# Designing an antibody Fv against a HicA family toxin

The target is a type II toxin-antitoxin system HicA family toxin from Gammaproteobacteria.

Target sequence, whose residues carry no prefix: MNAKLDIQKTIEQLQQRKTNLCCEEVKSLLQSLGFEVRDGNRGGHKIFVHRGLPSFLSSSFNCGHGKNPEIKPAYIGKIIQVLKQYHDELEAYLEKTS

Starting Fv, with heavy (H:) and light (L:) chains each numbered sequentially: VH: EVQLQQSGPELVQPGASVKISCKTSGYTFEDYAMHWVKQSHGKSLEWIGGIEPEYVGTSYKQSFKDKATLTVDKSSSTAYMELNSLTSEDSAVYYCATDQFEYWGQGTLVTVSA VL: DILLTQSPAILSVSPGERVSFSCRASQSIDGLLHWFQQRINGSPRLLIEYADDLMSGIPSRFSGSGSGTDFTLTINSVESEDIADYYCQQSFFVPLTFGSGTKLEIK

Computed backbone of the complex, before any changes:
């Protein structure tokens, strides 16, 4: 088990596919790292939080409308920034829970 | 309808503390972070920090780490901000706002006078 | 911290004119730039999120554009109810930061 490598692989996937990621793919990637993804108050909005990241509040992304919506690249950029900014806390969490 | 109702204006002396409340309704309090914002008269908005109510995670702008303390009471769906060691520079309107700043409280005026 | 510089500080226009508000970030914030309106004695009101997504209930005369470091809010035809201060805000980096604001006046 290598939490550091798992986080890095996720960041690379997000970077490589930044303009071609659908809502369910992003949700699955976040959940694989222990994030909880909730429905927001507006249609298409998702909120993600993490019980193991004491410094992280929450963030969001919008799944567009339609059957297989793609996510705007700006939301992917934010997700990448969250993973980088909270990398150490996330790594500690994943090693502890694995 | 989402509503954020803040406590009323405060007139305090230098060195005192104040605790502002932000009572929420119309949404699931635990699902969303709450942010606090300062607005000095005639000046822009300044993010103080935020709190995630489910896991009680907090984040503060560095300049407010020793000034502000954010807490929540889940049972009453209320967020709080305590400001300590007040000076005239703390005189401002303080807002609570939901995650992504979609809903805002009405603001709480804090006036620090000699 | 990300500095958001808004220009001009004051816009003074006649009803029906088109106006544009500028917001420049000190480094790239991708598309995570949001616009707020604040009327006198009011709380800030979210107009546009993620640079160009108009919030529900906001009139279609409002629009936003930009990415990276340069962002614009536009009112296609200004109405008297649009008298307010306008702020940009970025959510890409912590701490979250707001711009200095632009005051819209109607002649």
């Amino acid at each position: 088990m290598n939490a550091k490598l798992d986080i890095q692989k996720t960041i690379e996937q997000l970077q490589q596919r930044k303009t071609n990621l659908c809502c369910e793919e992003v949700k699955s990637l976040l959940q694989s790292l222990g994030f909880e993804v909730r429905d927001g108050n507006r249609g298409g909005h998702k909120i993600f939080v993490h019980r193991g990241l004491p410094s992280f509040l929450s963030s969001s992304f919008n799944c567009g409308h339609g059957k297989n919506p793609e996510i705007k690249p700006a939301y992917i950029g934010k997700i990448i920034q969250v993973l980088k900014q909270y990398h150490d806390e996330l790594e500690a969490y994943l090693e502890k829970t694995s | 309808e989402v509503q954020l109702q803040q406590s009323g204006p405060e007139l305090v002396q230098p060195g005192a503390s104040v605790k502002i409340s932000c009572k929420t309704s119309g949404y699931t309090f635990e699902d969303y972070a709450m942010h606090w914002v300062k607005q000095s008269h005639g000046k822009s908005l300044e993010w103080i920090g935020g709190i995630e109510p489910e896991y009680v995670g907090t984040s503060y702008k560095q300049s407010f780490k020793d000034k502000a303390t954010l807490t929540v009471d889940k049972s009453s769906s209320t967020a709080y901000m305590e400001l300590n060691s007040l000076t005239s520079e703390d005189s401002a309107v303080y807002y609570c706002a939901t995650d992504q700043f979609e809903y805002w409280g009405q603001g709480t005026l804090v006036t620090v006078s000699a | 911290d990300i500095l958001l510089t808004q220009s001009p500080a004051i816009l003074s226009v006649s009803p029906g004119e088109r106006v544009s508000f500028s917001c420049r970030a000190s480094q790239s914030i991708d598309g995570l730039l949001h616009w707020f309106q604040q009327r006198i004695n009011g709380s800030p009101r979210l107009l546009i999120e993620y640079a160009d997504d108009l919030m529900s209930g906001i009139p279609s005369r409002f629009s936003g554009s930009g990415s990276g470091t340069d962002f614009t809010l536009t009112i296609n035809s200004v109405e008297s109810e649009d008298i307010a201060d306008y702020y940009c805000q970025q959510s890409f980096f912590v701490p979250l930061t707001f711009g200095s604001g632009t005051k819209l006046e109607i002649k």

Every structure and binding outcome here is a computed prediction, and none is measured.

## Trial 1: phenylalanine in place of L:Gly31, glutamate in place of L:Met55

Compared with the starting design, our template, this binder shows a predicted loss of affinity. L:Phe31 in CDR-L1 packs against Ala74, which glycine hardly reaches, and L:Glu55 in CDR-L2 trades packing on Arg42 for a salt bridge. Both look reasonable locally, but hydrogen bonds from H:Gln100 to Ser60 and from L:Ser91 to Lys78 disappear. New contacts with Lys78 apparently do not compensate. The template stays.

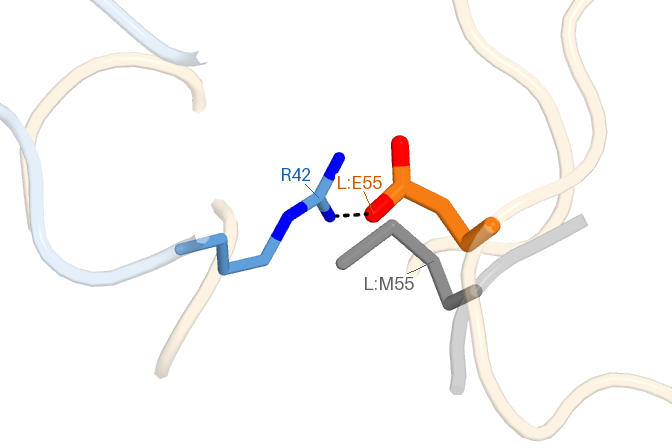
Glutamate in place of L:Met55 beside Arg42, with the old side chain gray, the new one orange and target residues blue. In every panel, a dashed line is a polar contact in that particular model; the text goes by what most predictions agree on, which may be fewer bonds.

## Trial 2: tryptophan in place of L:Gly31, isoleucine in place of L:Leu32

The likely effect is that binding gets neither stronger nor weaker. L:Trp31 packs on helical Ala74, while L:Ile32 gives up leucine's contact with that residue and keeps Lys78. Elsewhere, H:Glu52 loses its salt bridge to Arg38. A large ring evidently fits at L:31, though it brings no net benefit in this pairing. The template stays.

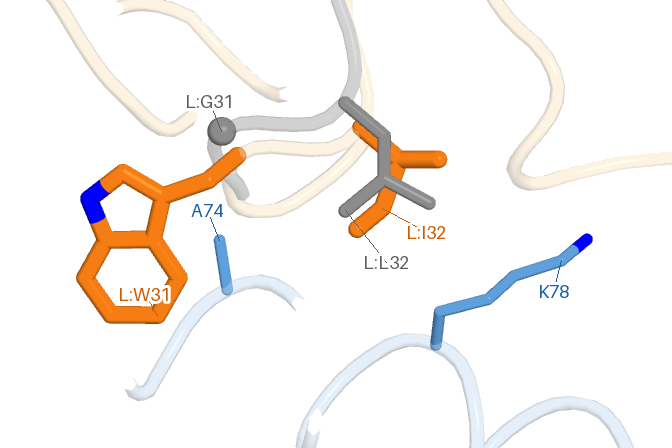
Tryptophan in place of L:Gly31 and isoleucine in place of L:Leu32, with Ala74 and Lys78.

## Trial 3: glutamate in place of H:Asp31, histidine in place of H:Gly57, tryptophan in place of L:Phe92

This variant's predicted binding is far stronger than the template's. In CDR-H2, glycine only grazes the target, whereas H:His57 hydrogen-bonds to the backbone of Arg51, Leu53 and Phe56 and packs on Arg51, Leu53 and Pro54. A polar ring suits a loop with exposed backbone groups, since it can both bond and pack.

L:Trp92 in CDR-L3 loses a backbone bond to Lys78 but covers Gly77 as well as Gln81. H:Glu31 in CDR-H1 keeps only its backbone bond to Arg38. Histidine is a plausible main contributor, although no change is isolated. All three enter the template.

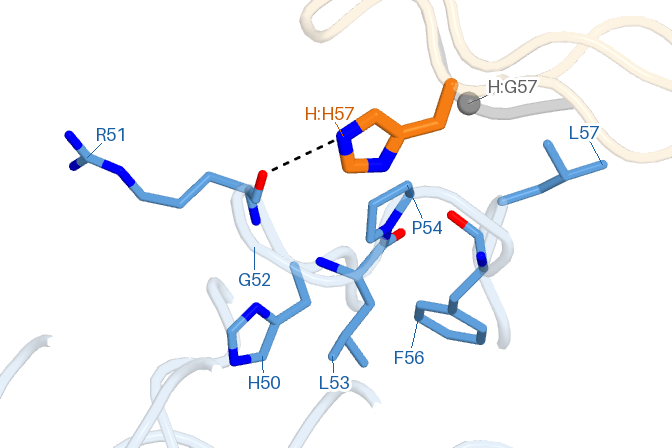
Histidine in place of H:Gly57, beside the target loop from His50 to Leu57.

## Trial 4: leucine in place of H:Gly50, glutamate in place of H:Gln100, asparagine in place of L:Asp30

With these changes, predicted binding is greatly diminished. No reliable complex emerges, so we can reason only from the old contacts. H:Gly50 lies near Leu57, perhaps with no room for leucine. H:Gln100 in CDR-H3 hydrogen-bonds to Ser60, and L:Asp30 pairs with Lys18, a salt bridge that asparagine cannot make. The cause is unresolved, and the template stays.

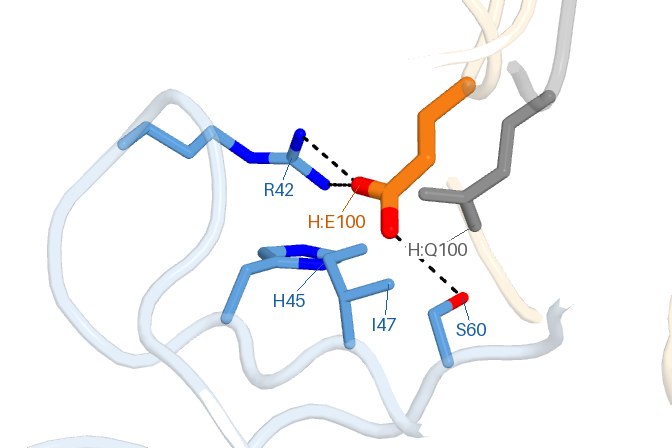
Glutamate in place of H:Gln100, with Arg42, His45, Ile47 and Ser60.

## Trial 5: aspartate in place of H:Glu54, valine in place of H:His57, glutamine in place of L:Val94

Following these changes, the modelled complex is much less stable. H:Asp54 keeps the salt bridge to Arg38 and avoids the like charge of Glu36. L:Gln94 loses a backbone bond to Gln85. H:Val57 packs on Leu57 but forfeits all of histidine's loop contacts. Valine's side chain cannot hydrogen-bond, which makes this the likeliest source of the loss. The template stays.

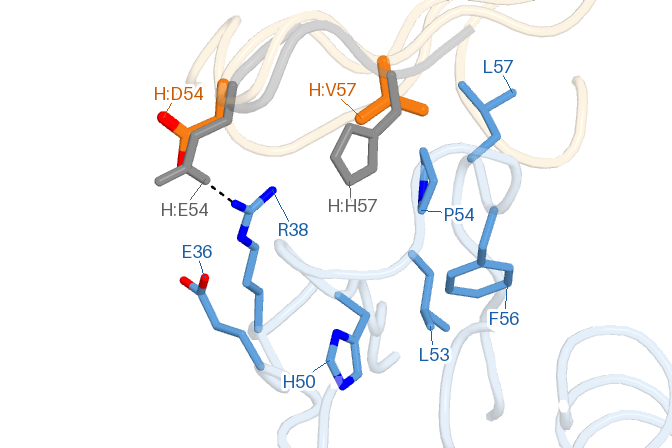
Valine in place of H:His57 and aspartate in place of H:Glu54, with Glu36, Arg38, Leu53, Pro54, Phe56 and Leu57.

## Trial 6: isoleucine in place of H:Asp99, tryptophan in place of both L:Asp52 and L:Asp53

Compared with the template, this binder shows essentially no change in predicted affinity. Both CDR-L2 salt bridges to Lys72 give way to ring packing, which lysine's long hydrocarbon stem allows. H:Ile99 exchanges a hydrogen bond to Ser58 for packing on Asn41. Added packing may offset the lost polar contacts, so these aspartates appear replaceable. The template stays.

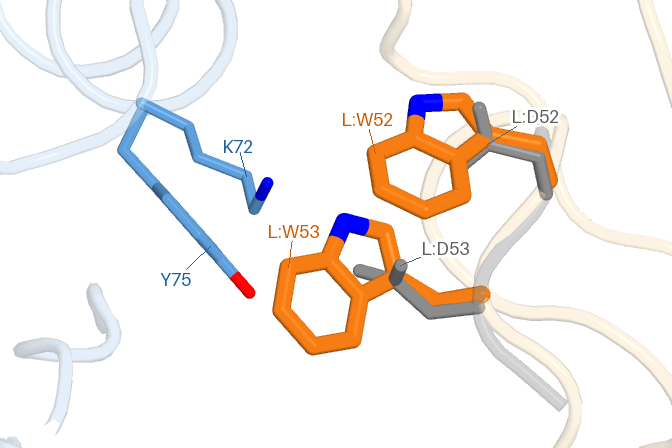
Tryptophan in place of both L:Asp52 and L:Asp53, with Lys72 and Tyr75.

## Trial 7: arginine in place of H:Tyr55, serine in place of L:Met55

The likely effect is that binding gets weaker. Tyrosine hydrogen-bonds to Glu36 and packs on Glu36, His50 and Arg51. H:Arg55 forms a salt bridge with Glu36, but brings positive charge close to Arg38 and Arg51. Meanwhile, short L:Ser55 gives up methionine's packing on Arg42. Repulsion and lost packing may both contribute, a reminder to check a salt bridge's neighbours. The template stays.

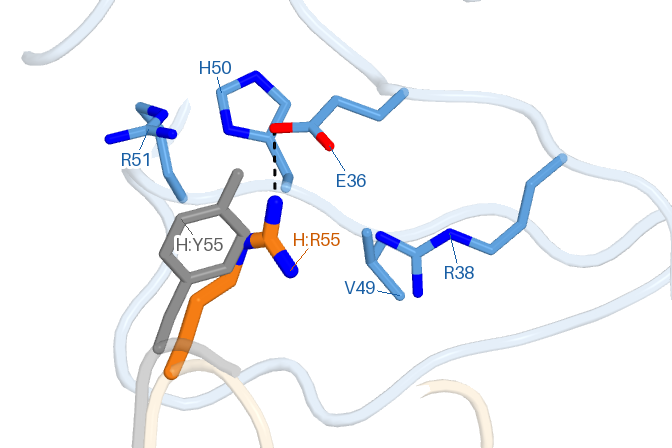
Arginine in place of H:Tyr55, with Glu36, Arg38, Val49, His50 and Arg51.

## Trial 8: tyrosine in place of H:Glu54, asparagine in place of both H:Gln100 and L:Trp92

This variant's predicted binding is weaker than the template's. H:Tyr54 loses the Arg38 salt bridge, the shorter H:Asn100 no longer bonds to Ser60, and L:Asn92 cannot cover Gly77 and Gln81 as tryptophan does. All three new side chains make only glancing contact, so the loss may be shared. The template stays.

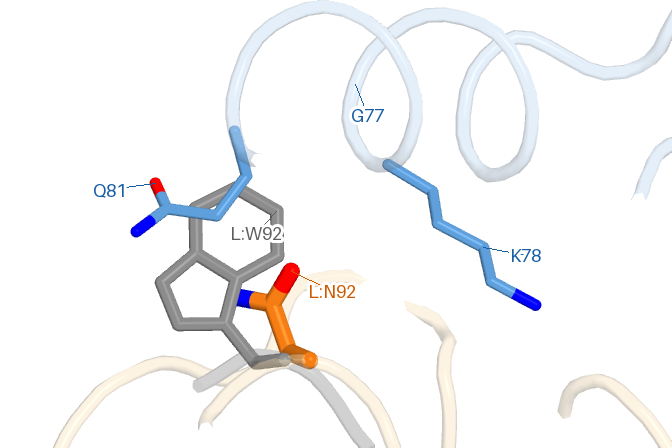
Asparagine in place of L:Trp92, with Gly77, Lys78 and Gln81.

## Trial 9: glutamine in place of H:Tyr32, isoleucine in place of H:Glu52, phenylalanine in place of L:Tyr50

With these changes, predicted binding is preserved. H:Gln32 retains a hydrogen bond to Asn41 and packing on Ile47. H:Ile52 in CDR-H2 loses the Arg38 salt bridge but still packs on Leu57. L:Phe50 in CDR-L2 keeps Tyr75 and adds Ala74. Packing seems to matter more at these sites than the discarded charge or hydroxyls. The template stays.

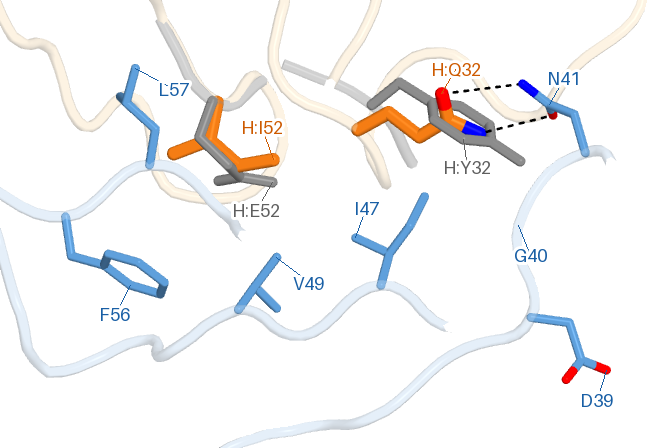
Glutamine in place of H:Tyr32 and isoleucine in place of H:Glu52, with Asn41, Ile47, Val49 and Leu57.

## Trial 10: phenylalanine in place of H:Tyr55, alanine in place of L:Leu32, glutamine in place of L:Val94

Following these changes, the modelled complex is more stable. H:Phe55 loses the hydrogen bond to Glu36 but packs on Val49 alongside His50 and Arg51, suggesting that the ring is what this patch needs. L:Ala32 withdraws from Ala74 and Lys78, and L:Gln94 again loses the Gln85 bond. Nearby, H:Tyr32 shifts from Asn41 to the Asp39 backbone, and H:Asp99 gains packing on Ile47.

These contacts do not clearly explain the gain. They accompany a change shared with trial 5, however, so L:Gln94 is not harmful in every setting. All three changes enter the template.

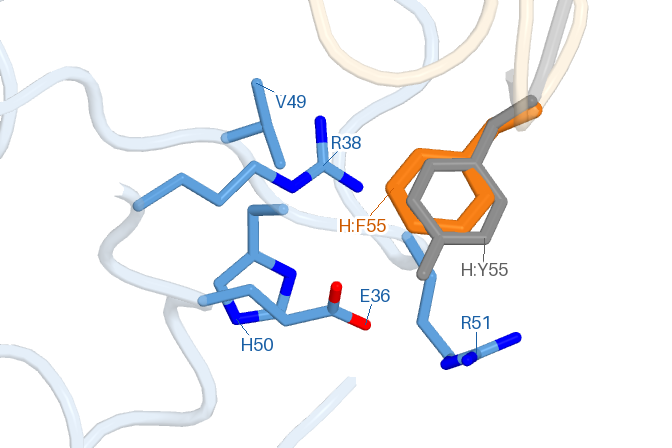
Phenylalanine in place of H:Tyr55, with Glu36, Arg38, Val49, His50 and Arg51.

## Trial 11: asparagine in place of both H:Tyr27 and L:Asp30, valine in place of L:Asp53

Compared with the template, this binder shows essentially unchanged predicted affinity. H:Tyr27 has only a faint contact with Asn41 to lose. L:Asn30 drops the Lys18 salt bridge, and L:Val53 replaces polar bonds to Asn62, Lys72 and Tyr75 with packing on the latter two. Tolerance of L:Asn30 here points toward the heavy-chain changes in trial 4. The template stays.

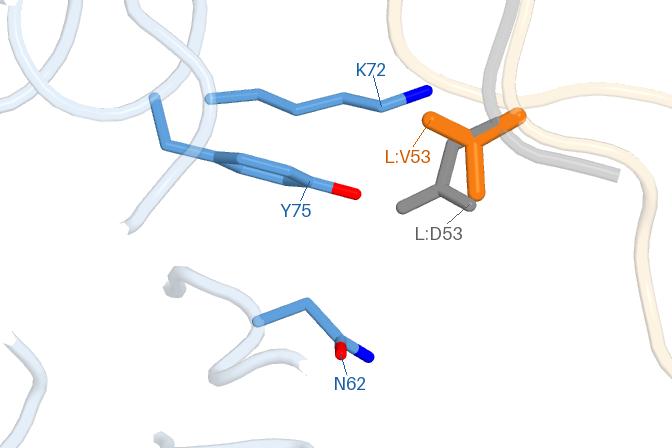
Valine in place of L:Asp53, with Asn62, Lys72 and Tyr75.

## Trial 12: phenylalanine in place of H:Tyr27, histidine in place of H:Gly50, lysine in place of L:Tyr50

The likely effect is that binding gets much weaker. The variant has no dependable docked structure. L:Lys50 removes a ring that packs on Ala74, Tyr75 and Lys78, and could repel that lysine. H:Tyr27 contributes little contact. As in trial 4, H:Gly50 gains a bulky side chain, so crowding is a reasonable but unproven suspicion. The template stays.

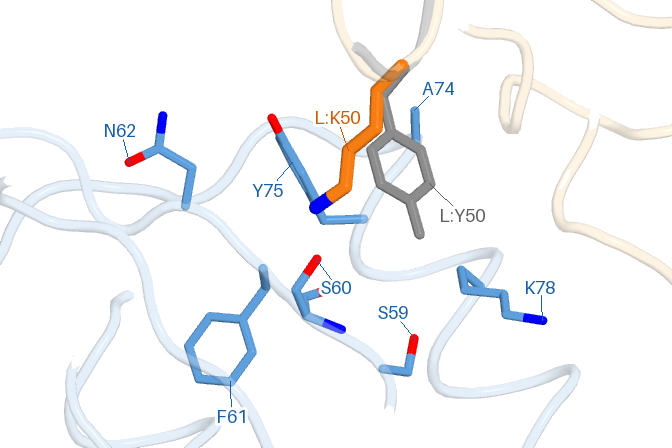
Lysine in place of L:Tyr50, laid onto the template's pose, with Ser60, Asn62, Ala74, Tyr75 and Lys78.

## Trial 13: leucine in place of H:Glu52, asparagine in place of L:Phe93

This variant's predicted binding is stronger than the template's. H:Leu52 gives up the Arg38 salt bridge and packs on Val49 as well as Leu57, matching two nonpolar neighbours. Isoleucine in trial 9 packs only on Leu57, so shape may matter. L:Asn93 trades packing on Gln85 for an amide hydrogen bond to Gln81. L:Gln94 now bonds to the Ser55 and Phe56 backbone, while H:His57 releases Phe56. Either change could drive the gain, and both enter the template.

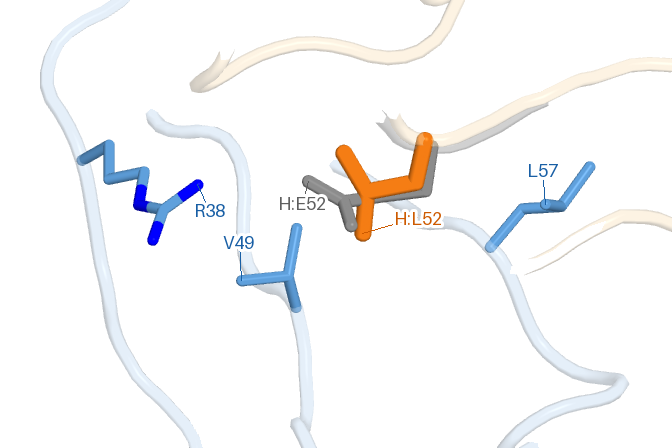
Leucine in place of H:Glu52, with Arg38, Val49 and Leu57.

## Trial 14: tyrosine in place of H:Glu31, aspartate in place of H:Glu102

With these changes, predicted binding is preserved. H:Tyr31 keeps both the packing and the backbone bond to Arg38, neither of which requires an acid. The shorter H:Asp102 in CDR-H3 packs on Arg42 without glutamate's salt bridge, and new contacts from L:Glu49 to His45 may compensate. The template stays.

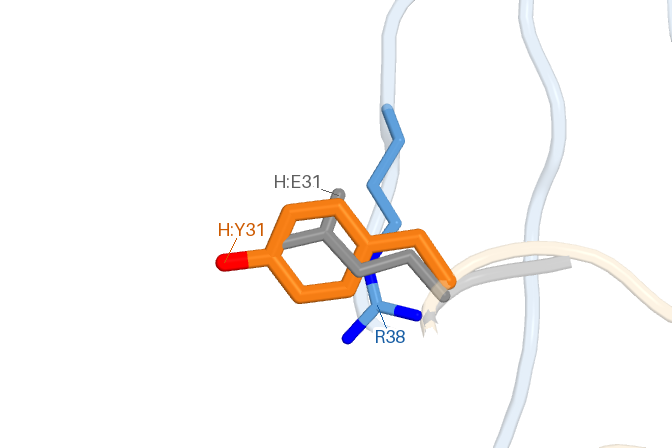
Tyrosine in place of H:Glu31, beside Arg38.

## Trial 15: leucine in place of H:Phe55, methionine in place of H:Tyr103, asparagine in place of L:Asp53

Following these changes, the modelled complex is about equally stable. H:Leu55 packs only on Arg51, and H:Met103 loses contact with Asn41. L:Asn53 hydrogen-bonds to Lys72 and Tyr75 without needing a charge. A new salt bridge from H:Glu54 to Arg51 may balance the losses. The ring at H:55 therefore appears replaceable by another nonpolar group. The template stays.

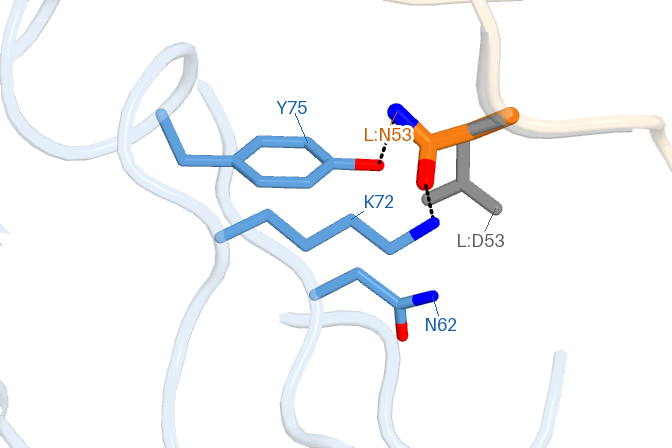
Asparagine in place of L:Asp53, with Asn62, Lys72 and Tyr75.

## Trial 16: tryptophan in place of H:Glu54, glutamate in place of L:Met55

Compared with the template, this binder shows no real change in predicted affinity. H:Trp54 exchanges the Arg38 salt bridge for packing and hydrogen-bonds to Glu36, removing a like-charge pairing. L:Glu55 both packs on Arg42 and forms a salt bridge with it, so the loss in trial 1 probably depends on context. The template stays.

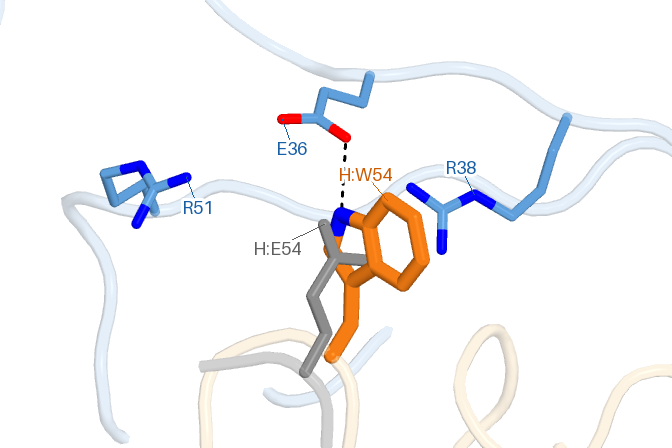
Tryptophan in place of H:Glu54, with Glu36, Arg38 and Arg51.

## The final design

The best design comes from trial 13 and is predicted to bind far more strongly than the start, with a confidently modelled interface. It carries H:Glu31, H:Leu52, H:Phe55, H:His57, L:Ala32, L:Trp92, L:Asn93 and L:Gln94.

Final sequence: VH: EVQLQQSGPELVQPGASVKISCKTSGYTFEEYAMHWVKQSHGKSLEWIGGILPEFVHTSYKQSFKDKATLTVDKSSSTAYMELNSLTSEDSAVYYCATDQFEYWGQGTLVTVSA VL: DILLTQSPAILSVSPGERVSFSCRASQSIDGALHWFQQRINGSPRLLIEYADDLMSGIPSRFSGSGSGTDFTLTINSVESEDIADYYCQQSWNQPLTFGSGTKLEIK

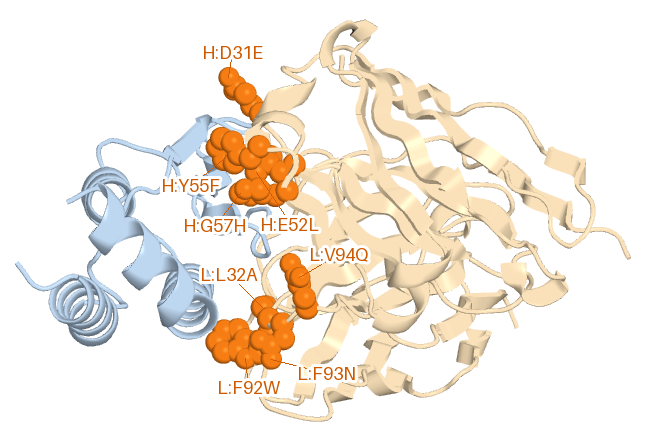
The final complex, with the target pale blue, the binder pale orange and side chains that differ from the start as orange spheres.

## What this target wants from a binder

The predictions favor close packing and hydrogen bonds around the target's Val49 to Leu57 stretch, although the evidence comes from grouped changes. That means histidine at H:57 for the loop backbone, leucine at H:52 between Val49 and Leu57, and a nonpolar side chain at H:55. On the helix, they favor aromatic rings at L:50 and L:92, with amides at L:93 for Gln81 and at L:94 for the neighbouring loop. Glutamine at H:100 is worth keeping for Ser60.

Individual salt bridges to Lys18, Arg38, Arg42 and Lys72 appear negotiable, especially when packing replaces them. The predictions argue against bulk at H:50, positive charge at H:55 or L:50, and shrinking H:His57 or L:Trp92.